Researcher: Let's begin with the glycosyltransferase family 2 protein from Heyndrickxia coagulans and the nanobody placed against it. Residues in both are numbered sequentially along the chain shown.
Target sequence: MKVSVILPVYNVANYLDDCMESLARQTLPAYEIIAVDDGSKDGSRKVLKKWAARLPQLKVIRQKHSGAPGGPRNKGLALATGDYIHFLDPDDYIDHGFYGSSFACIRKHDPRYRRDE
Starting nanobody: QVQLVESGGGLVQAGGSLRLSCAASGNIFSGSEMGWYRQTPGSQRELVATIDTGGKDGAGNTNYVDSVKGRFTISGDNAKNTVYLQMSSLKPEDTAVYYCNLLTPGPYASPERVYWGQGTQVTVSS

The two are predicted to dock like this:
Amino acid sequence: MKVSVILPVYNVANYLDDCMESLARQTLPAYEIIAVDDGSKDGSRKVLKKWAARLPQLKVIRQKHSGAPGGPRNKGLALATGDYIHFLDPDDYIDHGFYGSSFACIRKHDPRYRRDE
Amino acid sequence: QVQLVESGGGLVQAGGSLRLSCAASGNIFSGSEMGWYRQTPGSQRELVATIDTGGKDGAGNTNYVDSVKGRFTISGDNAKNTVYLQMSSLKPEDTAVYYCNLLTPGPYASPERVYWGQGTQVTVSS
């Protein structure tokens, strides 16, 4: 099962490490991870660059800000080469067995990150 | 398994029209999305138009890239498992290989299944 993860990124630097760590720890790894940076102005690009050095399946694509959530989603889908698509929000993370046993995205600890803005 | 068969491409003069078809063989479920993407040599594939195929008569929600709005129309025929792209007022910059795409819910909703057609060439001469 080749899963392409599409990660629409816009000004989410504070959430990206948890999201990326959850992808790095999968017992069945994603086939590719396509992070579409929709013109972030925070540290999101720097965090993605750090993770690209650790995860060979991570591709980072940068584009001019679209103003719409569907823009980076459709950009990522157009580039995907896997058999399955997972649209994952960067403020979410997934359990270690997600691609092996479960397809649902589960968000945990979310109030802590949102409150400390 | 699903197979996507595109047809209707070809050579046309600027200002002309073409109608692309994409027929899906196999089972298509509620909540599916079909669409058209295009690619020129040396460039990345880009969105053209999408339609939600979960509607009863194929008249689901549509989405278009700005450069084709008012010129291209995507529509569907659920009875034939087919989507169409009516292209009007064609410009040389519309020259590309056009790919049909199907995105359908998986057995556990997500991840979703994706299928691509082989592509059909559209060439618009000036």
How does this first baseline sit?

Modeller: Its CDR3 runs beside a target strand. Binder E112 and V114 make backbone hydrogen bonds with target I85 and D83, while binder L103 and P111 cover nonpolar and aromatic surface around target I85, F87 and Y99. Nearer the target helix, binder E33 in CDR1 forms a salt bridge with target R73, and framework residues Y37, Q44 and L47 touch target residues between N74 and L79. The structures and the binding effects alike are computed: plausible, but not measured.

Researcher: Take V114H first. The position is near the end of CDR3, against target D83 and I85. What happens?

Modeller: The variant is far inferior by the score, so the baseline stays. V114 pairs through its backbone with target D83 and rests its side chain on D83 and I85. With H114, the model no longer settles on a trustworthy placement. A likely reason is that histidine is larger and more polar than valine, a poor match for I85.

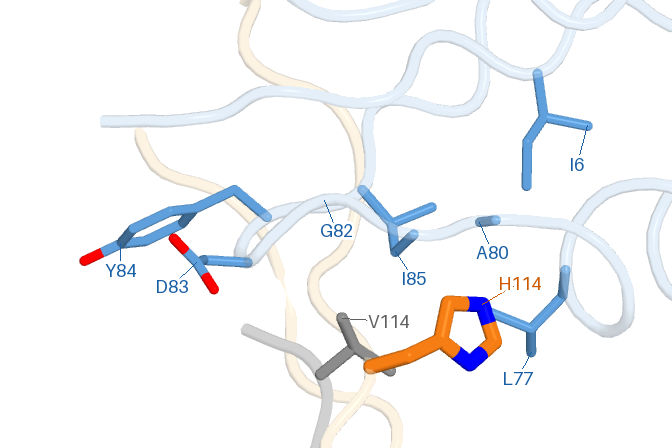
V114H laid onto the earlier pose, with the old side chain gray, the new one orange and target residues including D83 and I85 blue. Dashes in these pictures mark polar contacts in a single prediction; a bond that most other predictions lack is treated as absent in the text.

Researcher: Next is S110D, in the middle of CDR3. The serine only grazes target H86.

Modeller: The modelled interaction gets much weaker, and the swap is dropped. No reliable pose emerges for D110. The slight contact at S110 doesn't explain so large a fall; the new negative charge may be what this spot tolerates poorly.

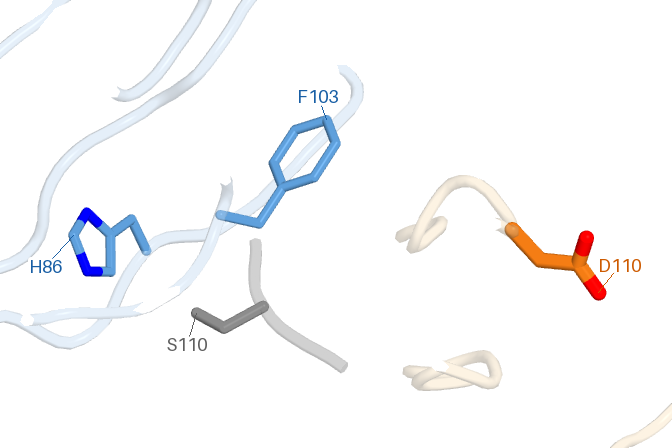
S110D laid onto the earlier pose, near target H86 and F103.

Researcher: Back to position 114, now with V114A. The side chain shrinks but stays nonpolar.

Modeller: By the score this variant, too, is far inferior, and V114 remains. Valine's contacts with target D83 and I85 give way to a placement the model can't pin down. Alanine probably offers too little side chain to cover I85.

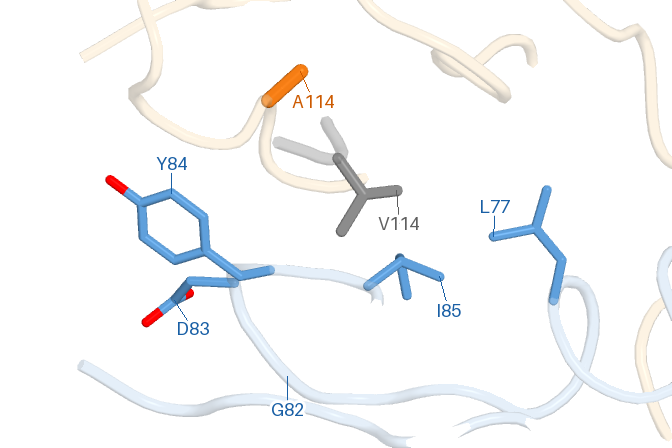
V114A laid onto the earlier pose, beside target D83, Y84 and I85.

Researcher: What about P111K? That proline sits among target V3, Y84, H86 and Y99.

Modeller: The predicted interaction is far weaker, so P111 stays in the baseline. The proline touches all four of those residues, whereas K111 leaves the complex without a dependable pose. Lysine's positive charge is probably costly in a largely nonpolar and aromatic setting.

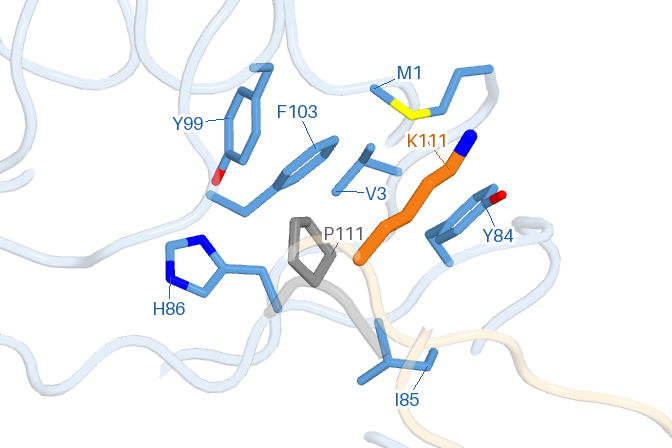
P111K laid onto the earlier pose, with target V3, Y84, H86 and Y99 among the residues drawn.

Researcher: Now two swaps together, Y108G and E112Y. Y108 just brushes target F103, while E112 pairs with I85 and lies on F87.

Modeller: The pair is superior by the score, and both swaps enter the baseline. G108 has no lasting target contact. Y112 keeps the backbone bond with target I85 and the packing on F87, where a neutral aromatic ring may suit the surface better than a charged glutamate. Elsewhere, binder L103 gains target L77 and P107 gains I106, while R113 loses its hydrogen bond to Y84. Nothing here separates the two swaps, so neither can claim the gain.

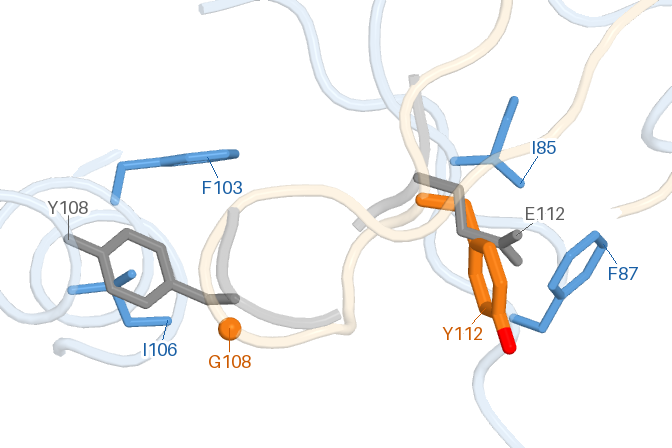
Y108G and E112Y, shown with target I85, F87, F103 and I106.

Researcher: On that new baseline, try G106I. The glycine, also in CDR3, has no steady contact with the target.

Modeller: The modelled interaction gets much stronger, and I106 is carried forward. The new side chain rests on target Y84, although binder P107 gives up its contact with target I106. The inference is that isoleucine supplies nonpolar surface that glycine lacks.

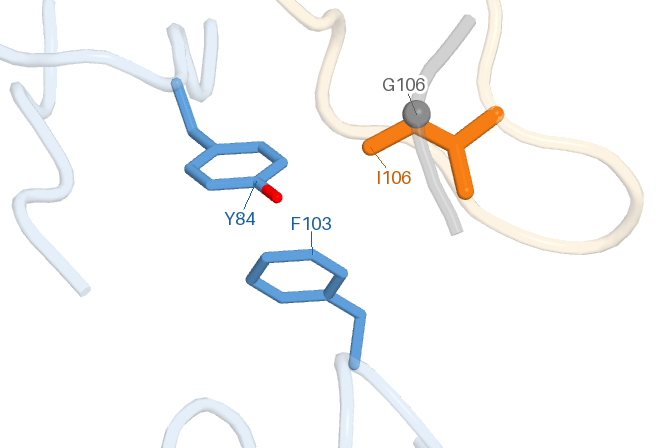
G106I, shown with target Y84 and F103.

Researcher: Another pair: A109F with Y112L. A109 has no steady partner, and Y112 is the residue just brought in against I85 and F87.

Modeller: The score barely moves, so neither swap is kept. F109 reaches target M1, Y84, S102 and I106, and L112 preserves both the backbone bond with I85 and the packing on F87. Binder S110 and P111 also pick up target F98 and Y99. Why so many added contacts bring no predicted gain isn't clear from the contacts themselves.

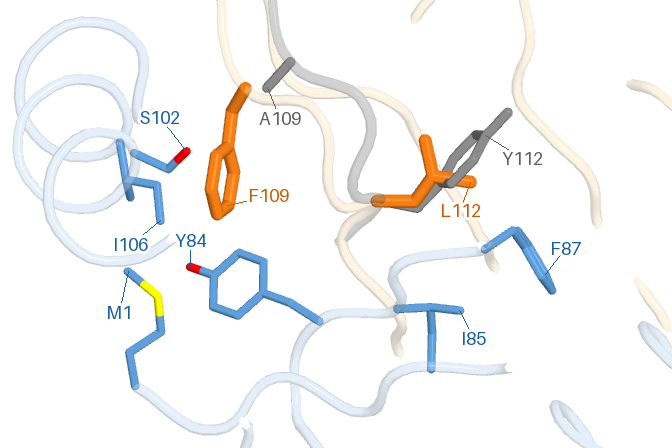
A109F and Y112L with the old binder laid onto the new pose, near target Y84, F87, S102 and I106.

Researcher: Then L103F, at the start of CDR3. The leucine lies against target L77, I85 and F87.

Modeller: That variant is far inferior by the score, and L103 stays. F103 still meets target L77 and I85 but loses F87, and the whole pose shifts. Phenylalanine's bulkier ring may simply fit this pocket less well than leucine.

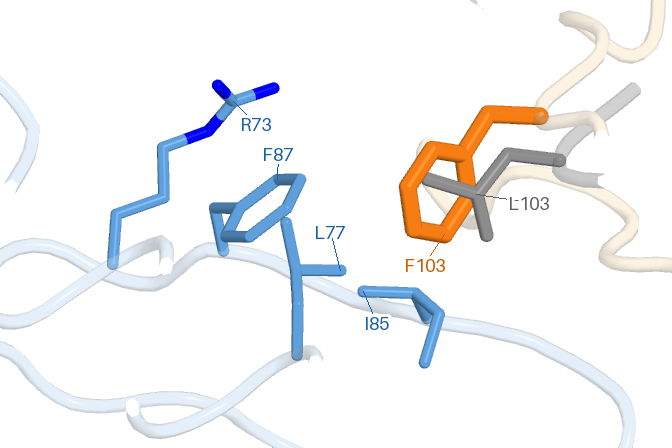
L103F, shown with target R73, L77, I85 and F87.

Researcher: How does R113L fare? The arginine's side chain hydrogen-bonds to the backbone of target D83 and also covers Y84.

Modeller: The predicted interaction gets weaker, and the arginine is retained. L113 still packs on Y84 but can't replace the hydrogen bond to D83, a plausible source of the loss. New contacts from binder P107, S110 and P111 to target H109, F98 and S102 don't make up for it.

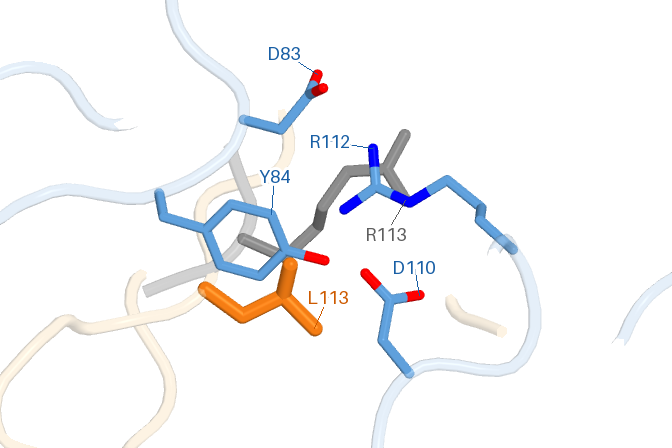
R113L, shown with target D83, Y84, D110 and R112.

Researcher: Consider Y112P, which puts a proline where the chain pairs with target I85.

Modeller: It is far inferior by the score, so Y112 remains in the baseline. Y112 has the backbone bond with I85 and a side chain on F87; for P112, the model finds no convincing placement. Proline is rigid and lacks the backbone N–H of other residues, so it probably disrupts that pairing.

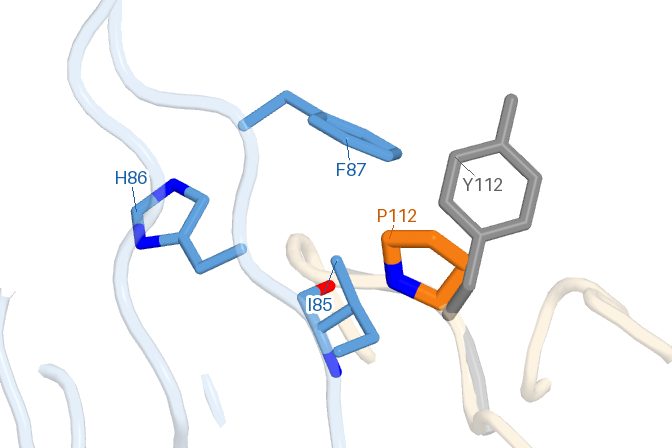
Y112P laid onto the earlier pose, beside target I85, H86 and F87.

Researcher: Two swaps at once, P111L and R113P. In the current baseline, P111 touches target H86 and F98, and R113 still holds D83 and Y84.

Modeller: The two together leave the score about level, and neither is adopted. L111 spreads over target V3, Y84, H86, Y99 and S102. P113 keeps Y84 but loses the side-chain hydrogen bond to the D83 backbone. A gain at one position may be offsetting a cost at the other, though this variant alone can't show it.

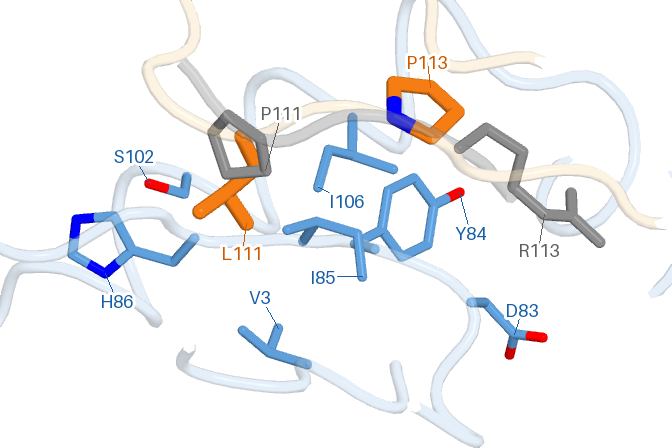
P111L and R113P, shown with target V3, D83, Y84, H86 and S102 among others.

Researcher: And A109F by itself, without a change at 112?

Modeller: Hardly any difference by the score, and A109 stays. F109 packs on target S102 and I106, and binder S110 gains F98. As in the earlier pair, extra aromatic contact here doesn't translate into a stronger modelled interaction, and the contacts don't say why.

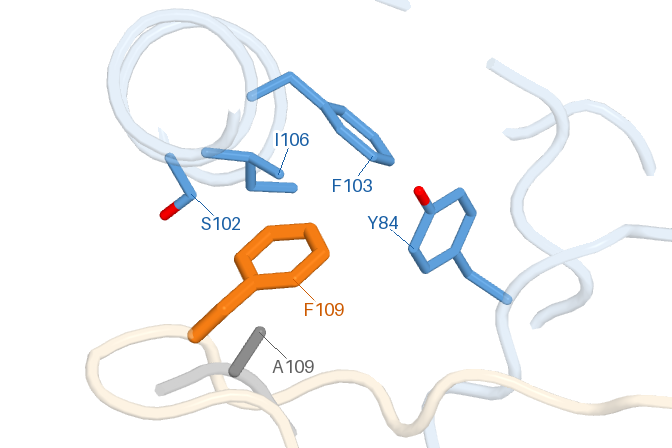
A109F, shown with target Y84, S102, F103 and I106.

Researcher: I106V trims the isoleucine that lies on target Y84. What follows?

Modeller: The variant roughly ties with the baseline, which keeps I106. V106 holds Y84 and adds target I106, while binder S110 and P111 gain F98 and S102. Binder Y37 loses target L77. Valine is close to isoleucine in shape and polarity, which probably explains the near-equal result.

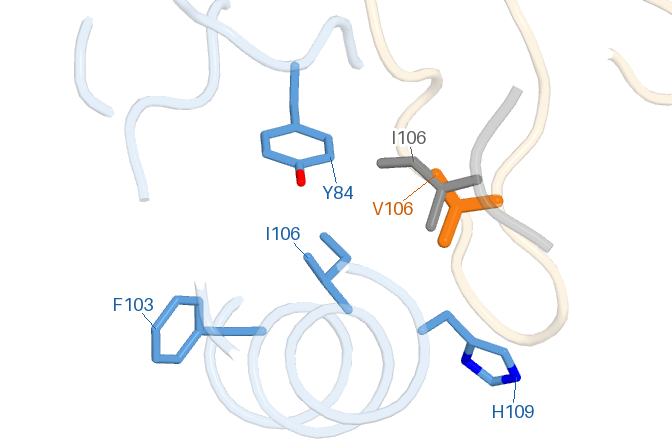
I106V, shown with target Y84, F103, I106 and H109.

Researcher: Now P111L alone, with R113 left in place.

Modeller: It is superior by the score, and L111 joins the baseline. Proline's contacts with target H86 and F98 become leucine contacts with V3, H86 and S102, at the cost of binder Y37's hold on L77. Leucine's larger nonpolar side chain probably covers V3 better. Since the same swap with R113P only broke even, the proline at 113 appears to cancel the benefit.

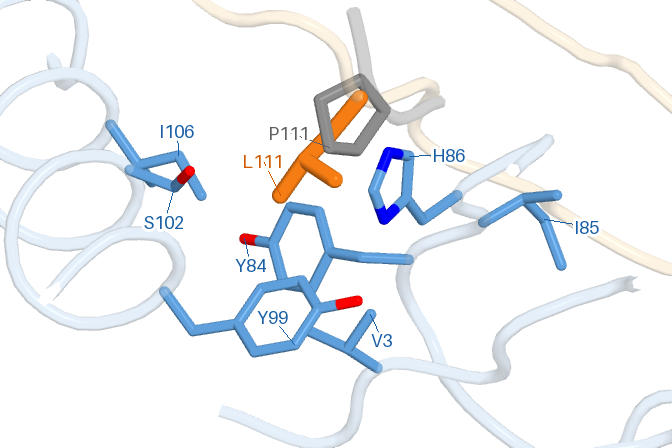
P111L, shown with target V3, Y84, H86, Y99 and S102 among others.

Researcher: Next come L103Y and S110G together. L103 lies on target L77, I85 and F87, while S110 only skims H86 and F98.

Modeller: This pair is inferior by the score, so both original residues stay. Y103 keeps L77 and F87 but loses I85, and G110 still only skims its neighbours. Binder A109 gains a backbone hydrogen bond to target S102 and packing on I106, yet E33's salt bridge with R73 disappears. Losing that charge pairing could contribute, but the two swaps can't be judged separately.

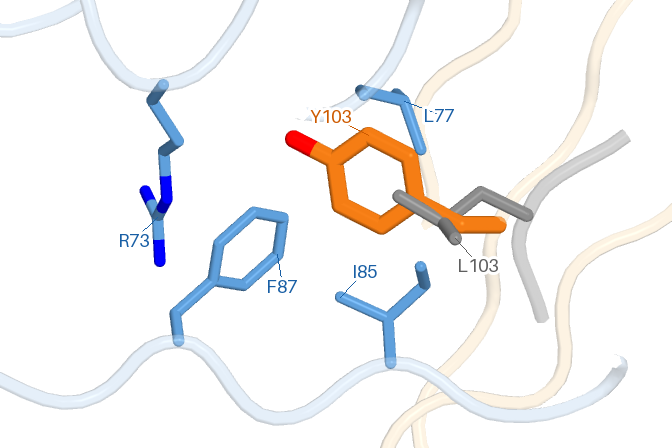
L103Y, shown with target R73, L77, I85 and F87.

Researcher: What of Y112S with V114I? Both positions pair through the backbone with the target strand.

Modeller: No real change by the score, and the baseline holds. S112 retains the backbone bond with I85 but loses F87. I114 keeps its bond with D83 and packs on L77 as well as D83 and I85. The longer nonpolar side chain may compensate for the smaller one at 112, though that remains a guess.

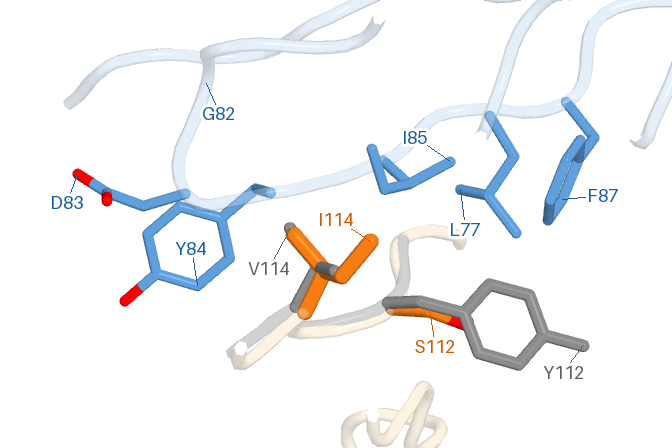
Y112S and V114I, shown with target L77, D83, I85 and F87 among others.

Researcher: And I106L with Y112I, two nonpolar replacements?

Modeller: The modelled interaction gets weaker, and neither swap is kept. L106 still meets target Y84 and I106, and I112 still pairs with I85 and packs on F87. The losses lie elsewhere: binder E33 lets go of R73, and L103 loses I85 and F87. Those missing contacts plausibly account for the drop, but not for which swap causes it.

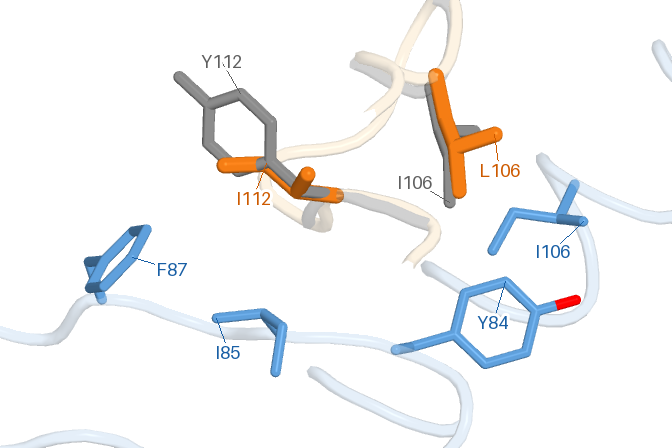
I106L and Y112I, shown with target Y84, I85, F87 and I106.

Researcher: Which design stands at the end?

Modeller: The best is the baseline carrying Y108G, E112Y, G106I and P111L. It is far superior to the starting design by the score, with a confidently modelled interface; whether it truly binds is unknown.
Final nanobody: QVQLVESGGGLVQAGGSLRLSCAASGNIFSGSEMGWYRQTPGSQRELVATIDTGGKDGAGNTNYVDSVKGRFTISGDNAKNTVYLQMSSLKPEDTAVYYCNLLTPIPGASLYRVYWGQGTQVTVSS

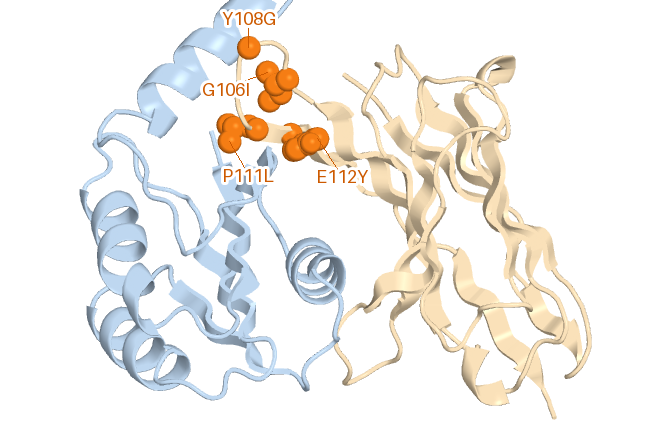
The whole final complex, with the target pale blue, the binder pale orange and the side chains that differ from the start as orange spheres.

Researcher: So what does this target want from a binder?

Modeller: The predictions favor a CDR3 that pairs with the target strand at D83 and I85 and covers the nonpolar surface around it. At 114, they favor valine: alanine and histidine both fare badly, while isoleucine holds level alongside Y112S. Position 112 accepts several side chains as long as the backbone bond with I85 survives, but proline is one to avoid.

At 103, leucine suits L77, I85 and F87. Phenylalanine is much worse, and tyrosine loses ground in a pair. At 111, leucine is preferred to proline, and lysine's charge is best avoided. At 106, isoleucine or valine serves well against Y84, far better than an empty glycine; leucine is unresolved, having been tried only in a weaker pair.

R113 is worth keeping, since leucine there weakens the prediction and proline seems to erase the gain from P111L. Aspartate at 110 is a poor choice. Phenylalanine at 109 shows that more contacts needn't mean stronger predicted binding, and the value of G108 on its own remains unknown.

Outside CDR3, the final model keeps an acidic E33 facing R73, a polar Q44 bonded to K75, and Y37, R45 and W116 around A78. None of these was varied, so they are sensible to preserve rather than proven essential.